Mutating a minibinder against Tateyamaria acetolactate synthase

The target is acetolactate synthase from Tateyamaria, possibly just one domain of it.

Target sequence: MLFCASPVFALDVPSGQPVTLSEVLVDEVGAELWMRFRFLAPDIARDAAAVTYADAEGDFQALCDDFALSYIASFGFSADVVVISLMDRPVAFGAADPEATQFFEAFRPSPDGCVWEEL

Starting binder: EIEYESEQLLVRVTEEELLIFERIDSDPGSYRLVARINIQEMSSEIKEKLEELLKEIAEILEYEKDPEIANILIRRKIREFLKEYKESLQ

Computed backbone of the complex, before any changes:
Amino acid sequence: MLFCASPVFALDVPSGQPVTLSEVLVDEVGAELWMRFRFLAPDIARDAAAVTYADAEGDFQALCDDFALSYIASFGFSADVVVISLMDRPVAFGAADPEATQFFEAFRPSPDGCVWEEL
Amino acid sequence: EIEYESEQLLVRVTEEELLIFERIDSDPGSYRLVARINIQEMSSEIKEKLEELLKEIAEILEYEKDPEIANILIRRKIREFLKEYKESLQ
């Protein structure tokens, strides 16, 4: 079966919610190269209330450590910042959709994993 | 009075206080207070840095139209300010 969609929809995250990769963006932000990994996560929808930000908090770290760093290494990229974004529905990059739920967090990649840029 | 508002971050400045909130769940209005700082008690050096922070937020919002990028840049500026403020208390 040569035309099967990749089963990457089976990304494992600590919350157990379904997460699938929607797109990867590369941005030059000031002097930095940012890579933004945007994922569809329908269970974070405000009207579903199945997965809260607190429930998904560990998912950001895991997606950065286990998915994003591997993606970067595989393609020979170099990124100063990794952004992990969860969207309950497709939202065009650069846009805001007040009906969509979006959570995102930024990390600095390092040899030991992603370092979370927390407040 | 509101300098920046997004789903994940709220920054308010009044005549007396700097207030910073983070959103902690998907329920509306569920913000966690990150900082409440009395402006009148800030040193003149920290007041200058606060004015600089507010100018930087406005500049980011003017030049960066992608809300994800803007949010992350603003959070970075706030973190830098909070670090300097906390160091000034030692």
């Amino acid at each position: 079966m040569l035309f099967c969609a990749s089963p990457v929809f089976a990304l494992d995250v600590p919350s157990g919610q379904p997460v699938t990769l929607s797109e990867v963006l590369v941005d030059e932000v000031g002097a930095e190269l940012w890579m933004r990994f945007r994922f569809l996560a329908p269970d974070i929808a405000r009207d579903a209330a199945a997965v809260t930000y607190a429930d998904a908090e560990g998912d950001f770290q895991a997606l950065c450590d286990d998915f994003a760093l591997s993606y970067i290494a595989s393609f020979g990229f170099s990124a100063d910042v990794v952004v992990i974004s969860l969207m309950d529905r497709p939202v065009a990059f650069g846009a805001a959709d007040p009906e969509a739920t979006q959570f995102f967090e930024a990390f600095r990649p390092s040899p030991d994993g992603c370092v979370w840029e927390e407040l | 009075e509101i300098e920046y508002e997004s789903e994940q971050l709220l920054v308010r400045v009044t005549e007396e206080e700097l207030l910073i909130f983070e959103r902690i769940d998907s329920d509306p209005g569920s913000y966690r207070l990150v900082a409440r700082i009395n402006i009148q008690e800030m040193s003149s050096e920290i007041k200058e840095k606060l004015e600089e922070l507010l100018k930087e937020i406005a500049e980011i919002l003017e030049y960066e139209k992608d809300p994800e990028i803007a949010n992350i840049l603003i959070r970075r500026k706030i973190r830098e300010f909070l670090k300097e403020y906390k160091e000034s208390l030692q």

All structures and outcomes here were computed, not measured, with each effect judged by comparing predicted interfaces.

Trial 1 made N71D/R75K in the binder's second helix. N71 rested against target F104, while R75 hydrogen bonded to the F104 backbone and formed a salt bridge with target E105. The change was predicted to help binding, and the variant became the working design. D71 stayed against F104, and K75 kept the salt bridge while reaching the target's terminal L119. Lysine may fit better here, but neither mutation was tested alone.

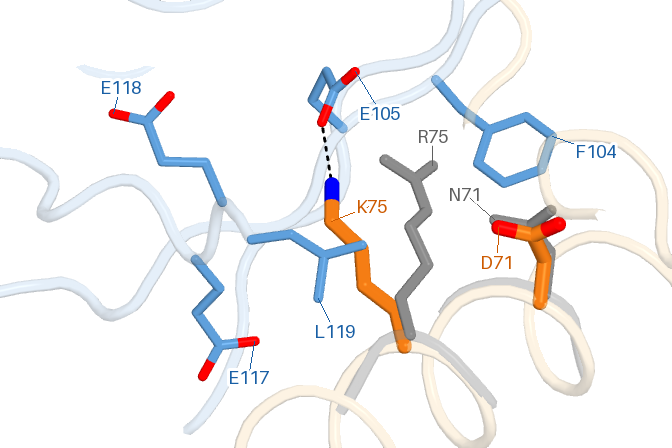
N71D/R75K near target F104, E105 and L119, with old side chains gray, new ones orange and target residues blue. Only one of the repeated predictions is pictured each time, with dashes for its possible hydrogen bonds; the text follows the consensus of the predictions, so the two can differ.

Trial 2 was E7R/D71W/R76L/R79K. E7 and D71 touched target F104, R76 paired with target E32 and E117, and R79 bonded to the target's E118 backbone. The variant was expected to bind far more weakly than the working design and was dropped. K79 gained a salt bridge to E117 and W71 still met F104, but L76 gave up both acidic partners and R7 sat near the target's positive R46. Lost charge pairs and added repulsion probably contributed.

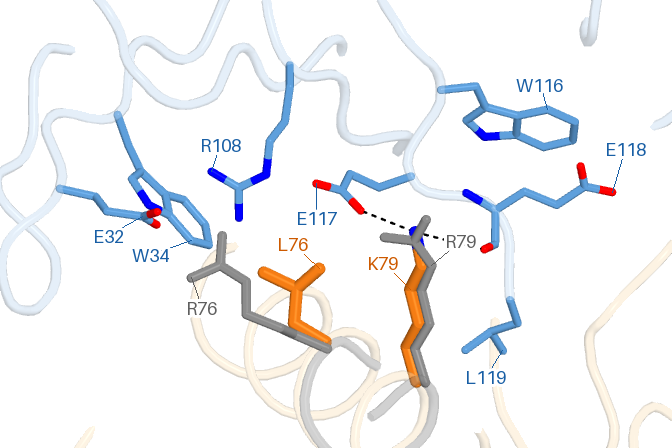
R76L and R79K near target E32, W34, E117 and E118.

Trial 3 tried D66Y in the loop before the second helix, where D66 formed a salt bridge with target R36 and contacted target G94. Predicted association was on par with the working design, which stayed. Y66 lay against target F93 and G94, so aromatic packing may have offset the lost charge pair.

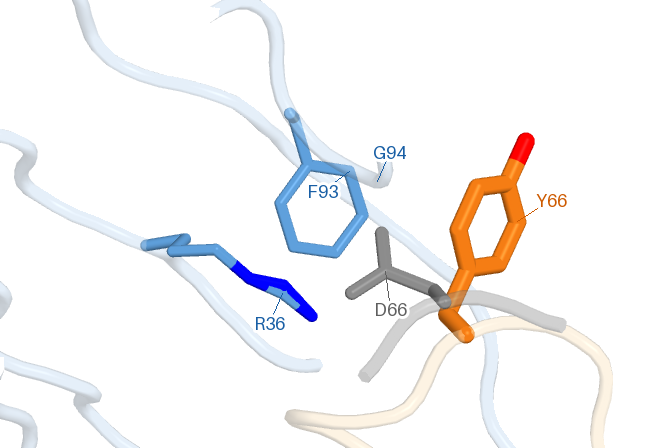
D66Y beside target R36, F93 and G94.

Trial 4 was L9H, at a strand position that only grazed target L119. The change helped predicted binding and was kept. H9 made just as little contact, so the contacts do not explain the gain.

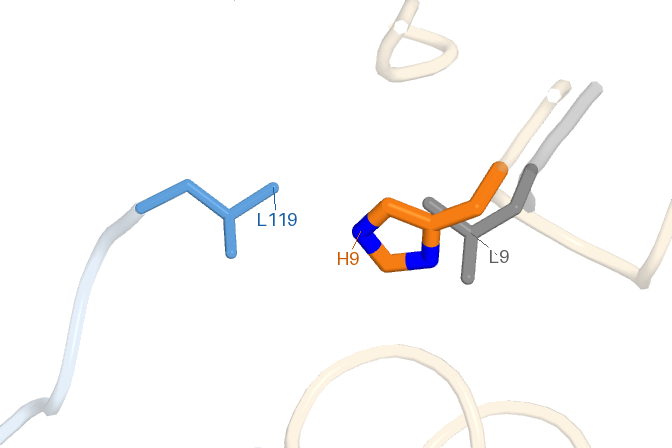
L9H beside target L119.

Trial 5 made P67I at the start of the second helix, where the proline leaned on target G94. The variant was expected to bind about as well as the working design and was not kept. I67 touched target A96 instead, apparently trading one small contact for another.

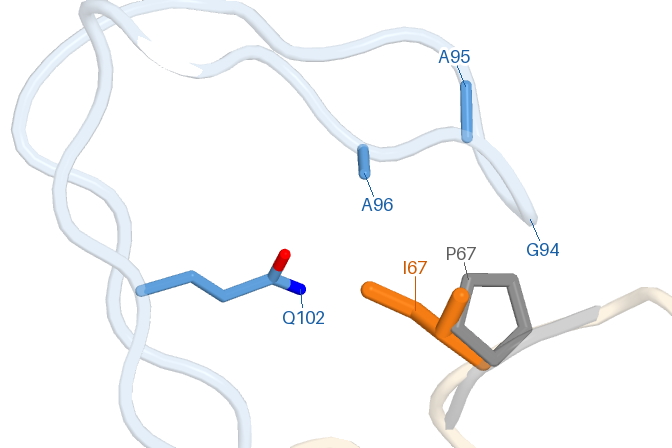
P67I beside target G94, A95 and A96.

Trial 6 combined Q8L/D66Q/E68T/R79A. Q8 bonded to the target's F104 backbone, D66 and E68 paired with target R36, E68 also bonded to target S85 and Q102, and R79 engaged target E117 through L119. Association was strongly disfavored in the prediction, and the set was discarded. No reliable pose emerged. Removing both acidic partners of R36 along with other polar contacts may have been too much at once.

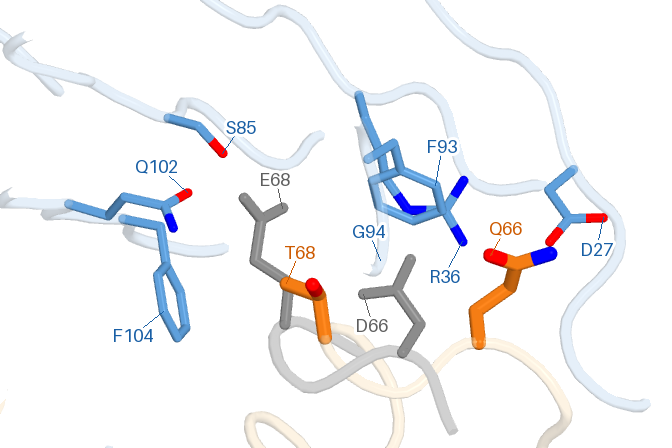
D66Q and E68T near target R36, S85, G94 and Q102.

Trial 7 was E7F/E22K/P67I/I69K. E7 touched target F104, E22 hardly reached target L119, P67 sat on target G94, and I69 lay across target D27, V29, W34 and R36. The change was predicted to help binding, and all four mutations entered the working design.

F7 spread over target A96, Q102 and F104. K22 paired with target E105 and hydrogen bonded to target Y53 and the L119 backbone, which binder H9 now also reached. I67 made a backbone hydrogen bond with G94, and K69 paired with D27 despite R36 nearby. The lysines plausibly suited this acidic surface and the phenylalanine covered more of it, though no single mutation can take the credit.

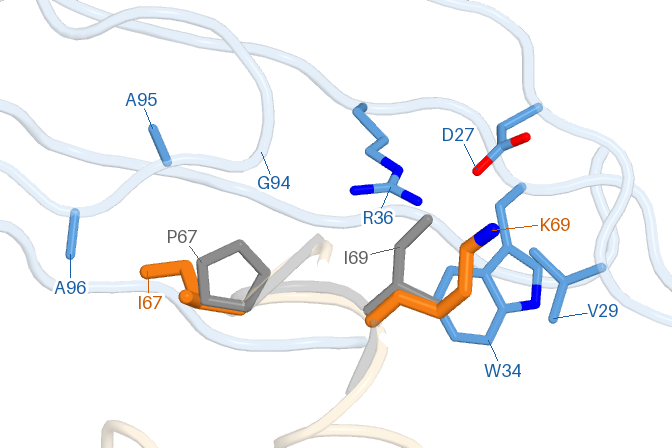
I69K and P67I near target D27, W34, R36, G94 and A96.

Trial 8 made F7Y/K75L. F7 covered target A96, Q102 and F104, while K75 paired with target E105, bonded to the E117 backbone and touched L119. The variant was expected to bind more weakly and was dropped. Y7 kept the same partners, but L75 retained only L119, and binder H9 and K22 lost contacts with that residue. A looser hold on the target's tail could be responsible, as could the added hydroxyl.

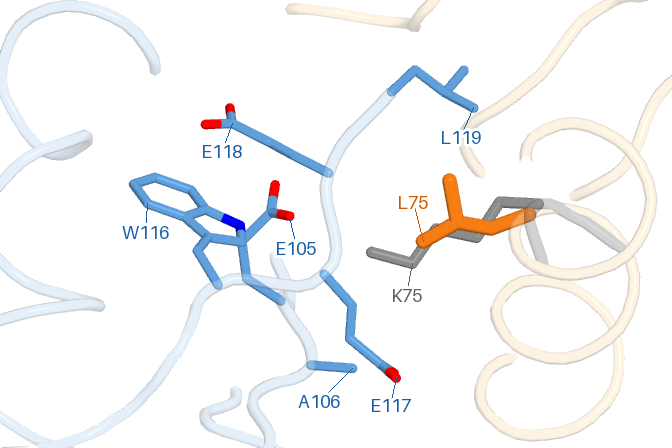
K75L near target E105, E117 and L119.

Trial 9 was Q8G/K22G/D66N/K75S. Q8 held target F104, D66 paired with target R36, and both lysines engaged target E105 and L119. Predicted association was heavily disfavored, so the working design stood. The variant could not be placed with confidence. Losing both lysines around E105 may have mattered, and two new glycines could have loosened the binder's fold.

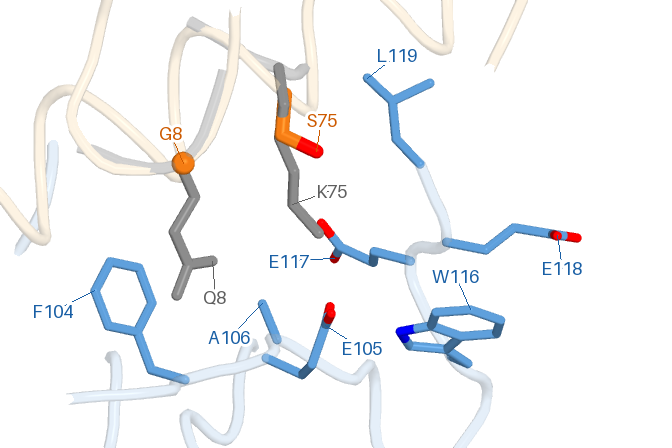
K75S and Q8G near target F104, E105 and L119.

Trial 10 tested D66N alone. D66 paired with target R36 but also sat near the negative target D27. The change was predicted to be neutral for binding and was not adopted. N66 settled against target F93 and G94. Together with D66Y, this suggested that the salt bridge here was dispensable.

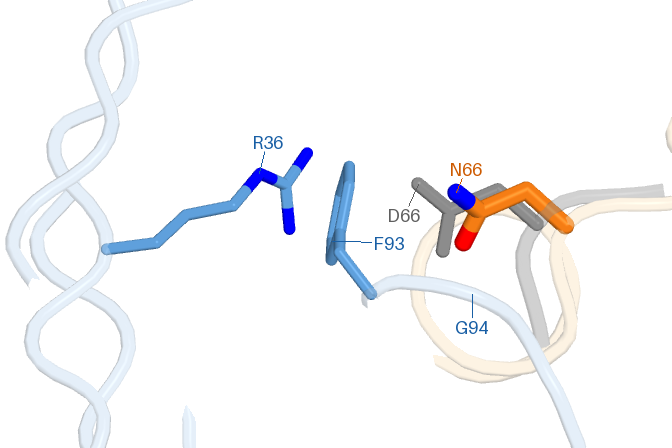
D66N beside target R36, F93 and G94.

Trial 11 combined F7L/K65R/K75I/L82R. F7 covered target A96, Q102 and F104, and K75 engaged target E105, E117 and L119. K65 and L82 only brushed target G94 and L119, respectively. Weaker binding was expected for the variant, and it was set aside. The arginines stayed peripheral, L7 kept only F104, I75 kept only L119, and binder H9 and K22 again lost L119 contacts. Reduced coverage in both places was a plausible cause.

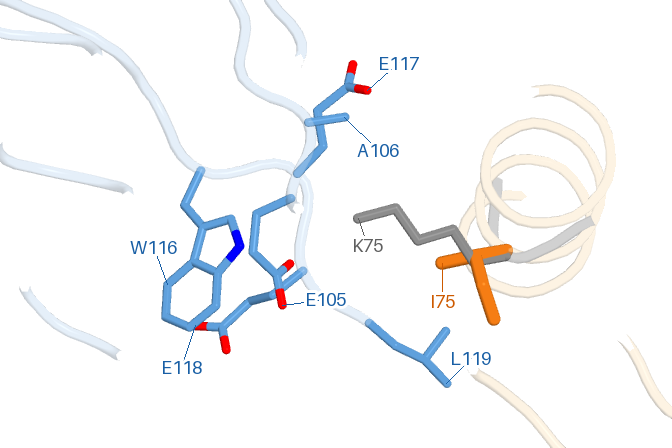
K75I near target E105, E117 and L119.

Trial 12 made F7L/K75N, again replacing the ring beside target F104 and the lysine paired with target E105. Modelled association was disfavored relative to the working design, which was retained. N75 preserved the bond to the target's E117 backbone but not the salt bridge. L7 again touched only F104, and the same L119 contacts disappeared, so the backbone bond apparently could not compensate.

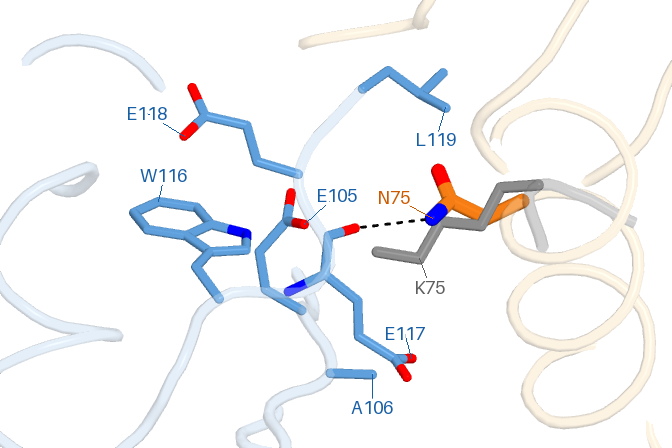
K75N near target E105, E117 and L119.

Trial 13 was K22R/E68D/I72D/L82V. K22 engaged target Y53, E105 and L119, E68 reached target R36, S85 and F104, and L82 was marginal. I72 nestled among target W34, V83, F104 and A106. The change was predicted to hurt binding badly and was discarded, with no dependable pose. Burying aspartate in that hydrophobic patch was an obvious suspect, though the shorter D68 may also have fallen short of its partners.

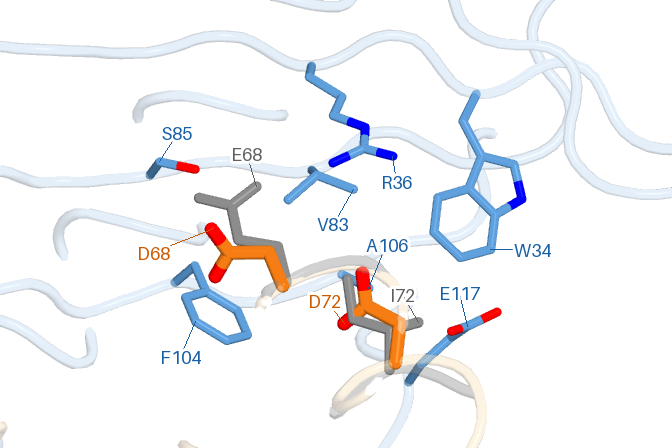
I72D and E68D, laid onto the working design's pose, near target W34, R36, V83, S85 and F104.

Trial 14 tested K75M alone, replacing the lysine that contacted target E105, E117 and L119. The variant was expected to bind on par with the working design and was not kept. M75 touched only L119, while binder R79 picked up a salt bridge to E117 and binder H9 and K22 held their L119 contacts. The charge at 75 therefore looked optional. The earlier losses may have come from side chain shape here or from the accompanying mutations, which included F7 in trials 8, 11 and 12.

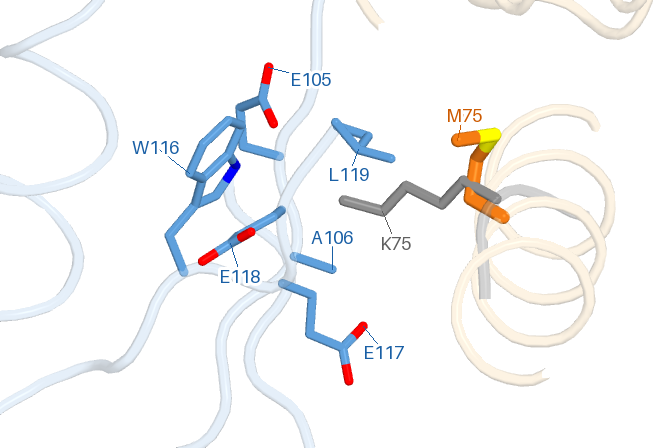
K75M near target E105, E117 and L119.

Trial 15 made E68W. E68 paired with target R36, hydrogen bonded to target S85 and rested on target F104. Association was strongly disfavored in the model, and the mutation was dropped. W68 lay against target R38, S85 and F104 but made neither polar interaction, and binder F7 and D66 each lost a contact. This site probably needed a carboxylate and had little room for a bulky ring.

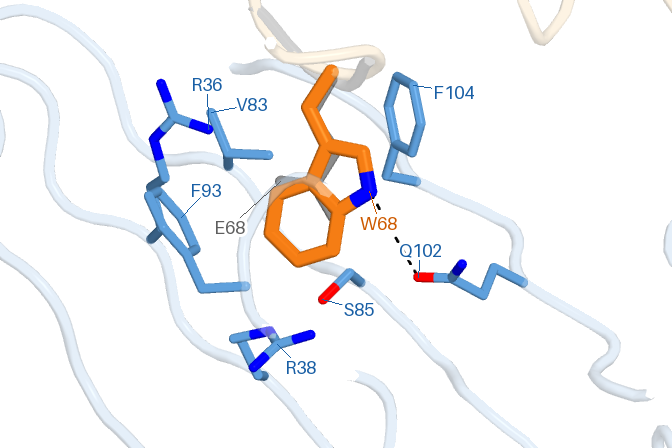
E68W near target R36, R38, S85 and F104.

Trial 16 was S26E, in a binder loop where the serine hydrogen bonded to target R46. The change was predicted to be neutral for binding and was not adopted. E26 formed a salt bridge with R46 and reached target T101 and the Q102 backbone. The cost of desolvating and ordering a longer, charged side chain may have cancelled those gains.

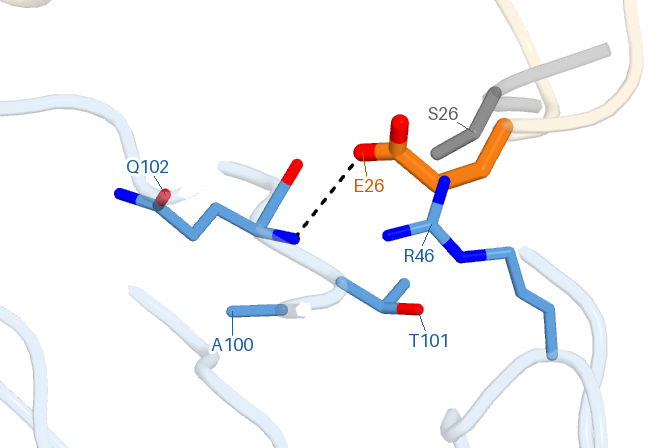
S26E near target R46, T101 and Q102.

The best design overall came from trial 7 and carried E7F/L9H/E22K/P67I/I69K/N71D/R75K. It had a confidently modelled interface and was predicted to bind far better than the start.

Final binder: EIEYESFQHLVRVTEEELLIFKRIDSDPGSYRLVARINIQEMSSEIKEKLEELLKEIAEILEYEKDIEKADILIKRKIREFLKEYKESLQ

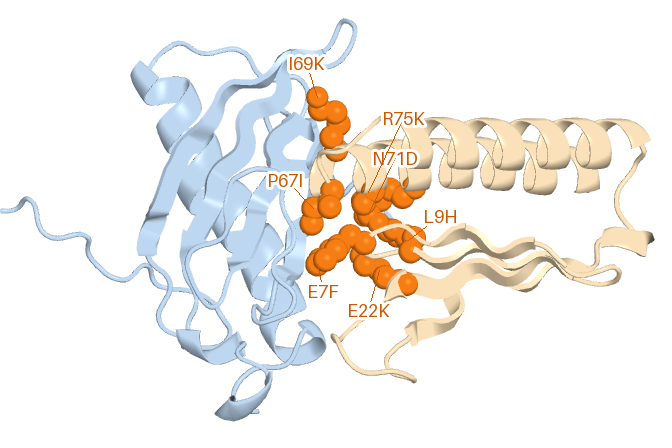
The final complex, with the target pale blue, the binder pale orange and the mutated side chains as orange spheres.

The predictions favored a binder whose second helix set a hydrophobic residue, I72, on target W34, V83, F104 and A106, with glutamate at 68 reaching target R36 and S85. E68 had the clearest evidence, since its replacement by tryptophan was tested alone. Combined mutations also supported an aromatic ring at binder 7 beside target F104, and positive side chains at binder 22, 69 and 76 facing target E105, D27 and E32/E117, respectively. The target's terminal L119 was best kept surrounded, with histidine favored over leucine at binder 9 and a long, unbranched lysine or methionine at 75.

Binder positions 26, 66 and 67 tolerated the single substitutions tried. The predictions argued against bulk at 68 and, less directly, against charge at 72, a positive residue at 7 near target R46, and stripping several polar contacts at once.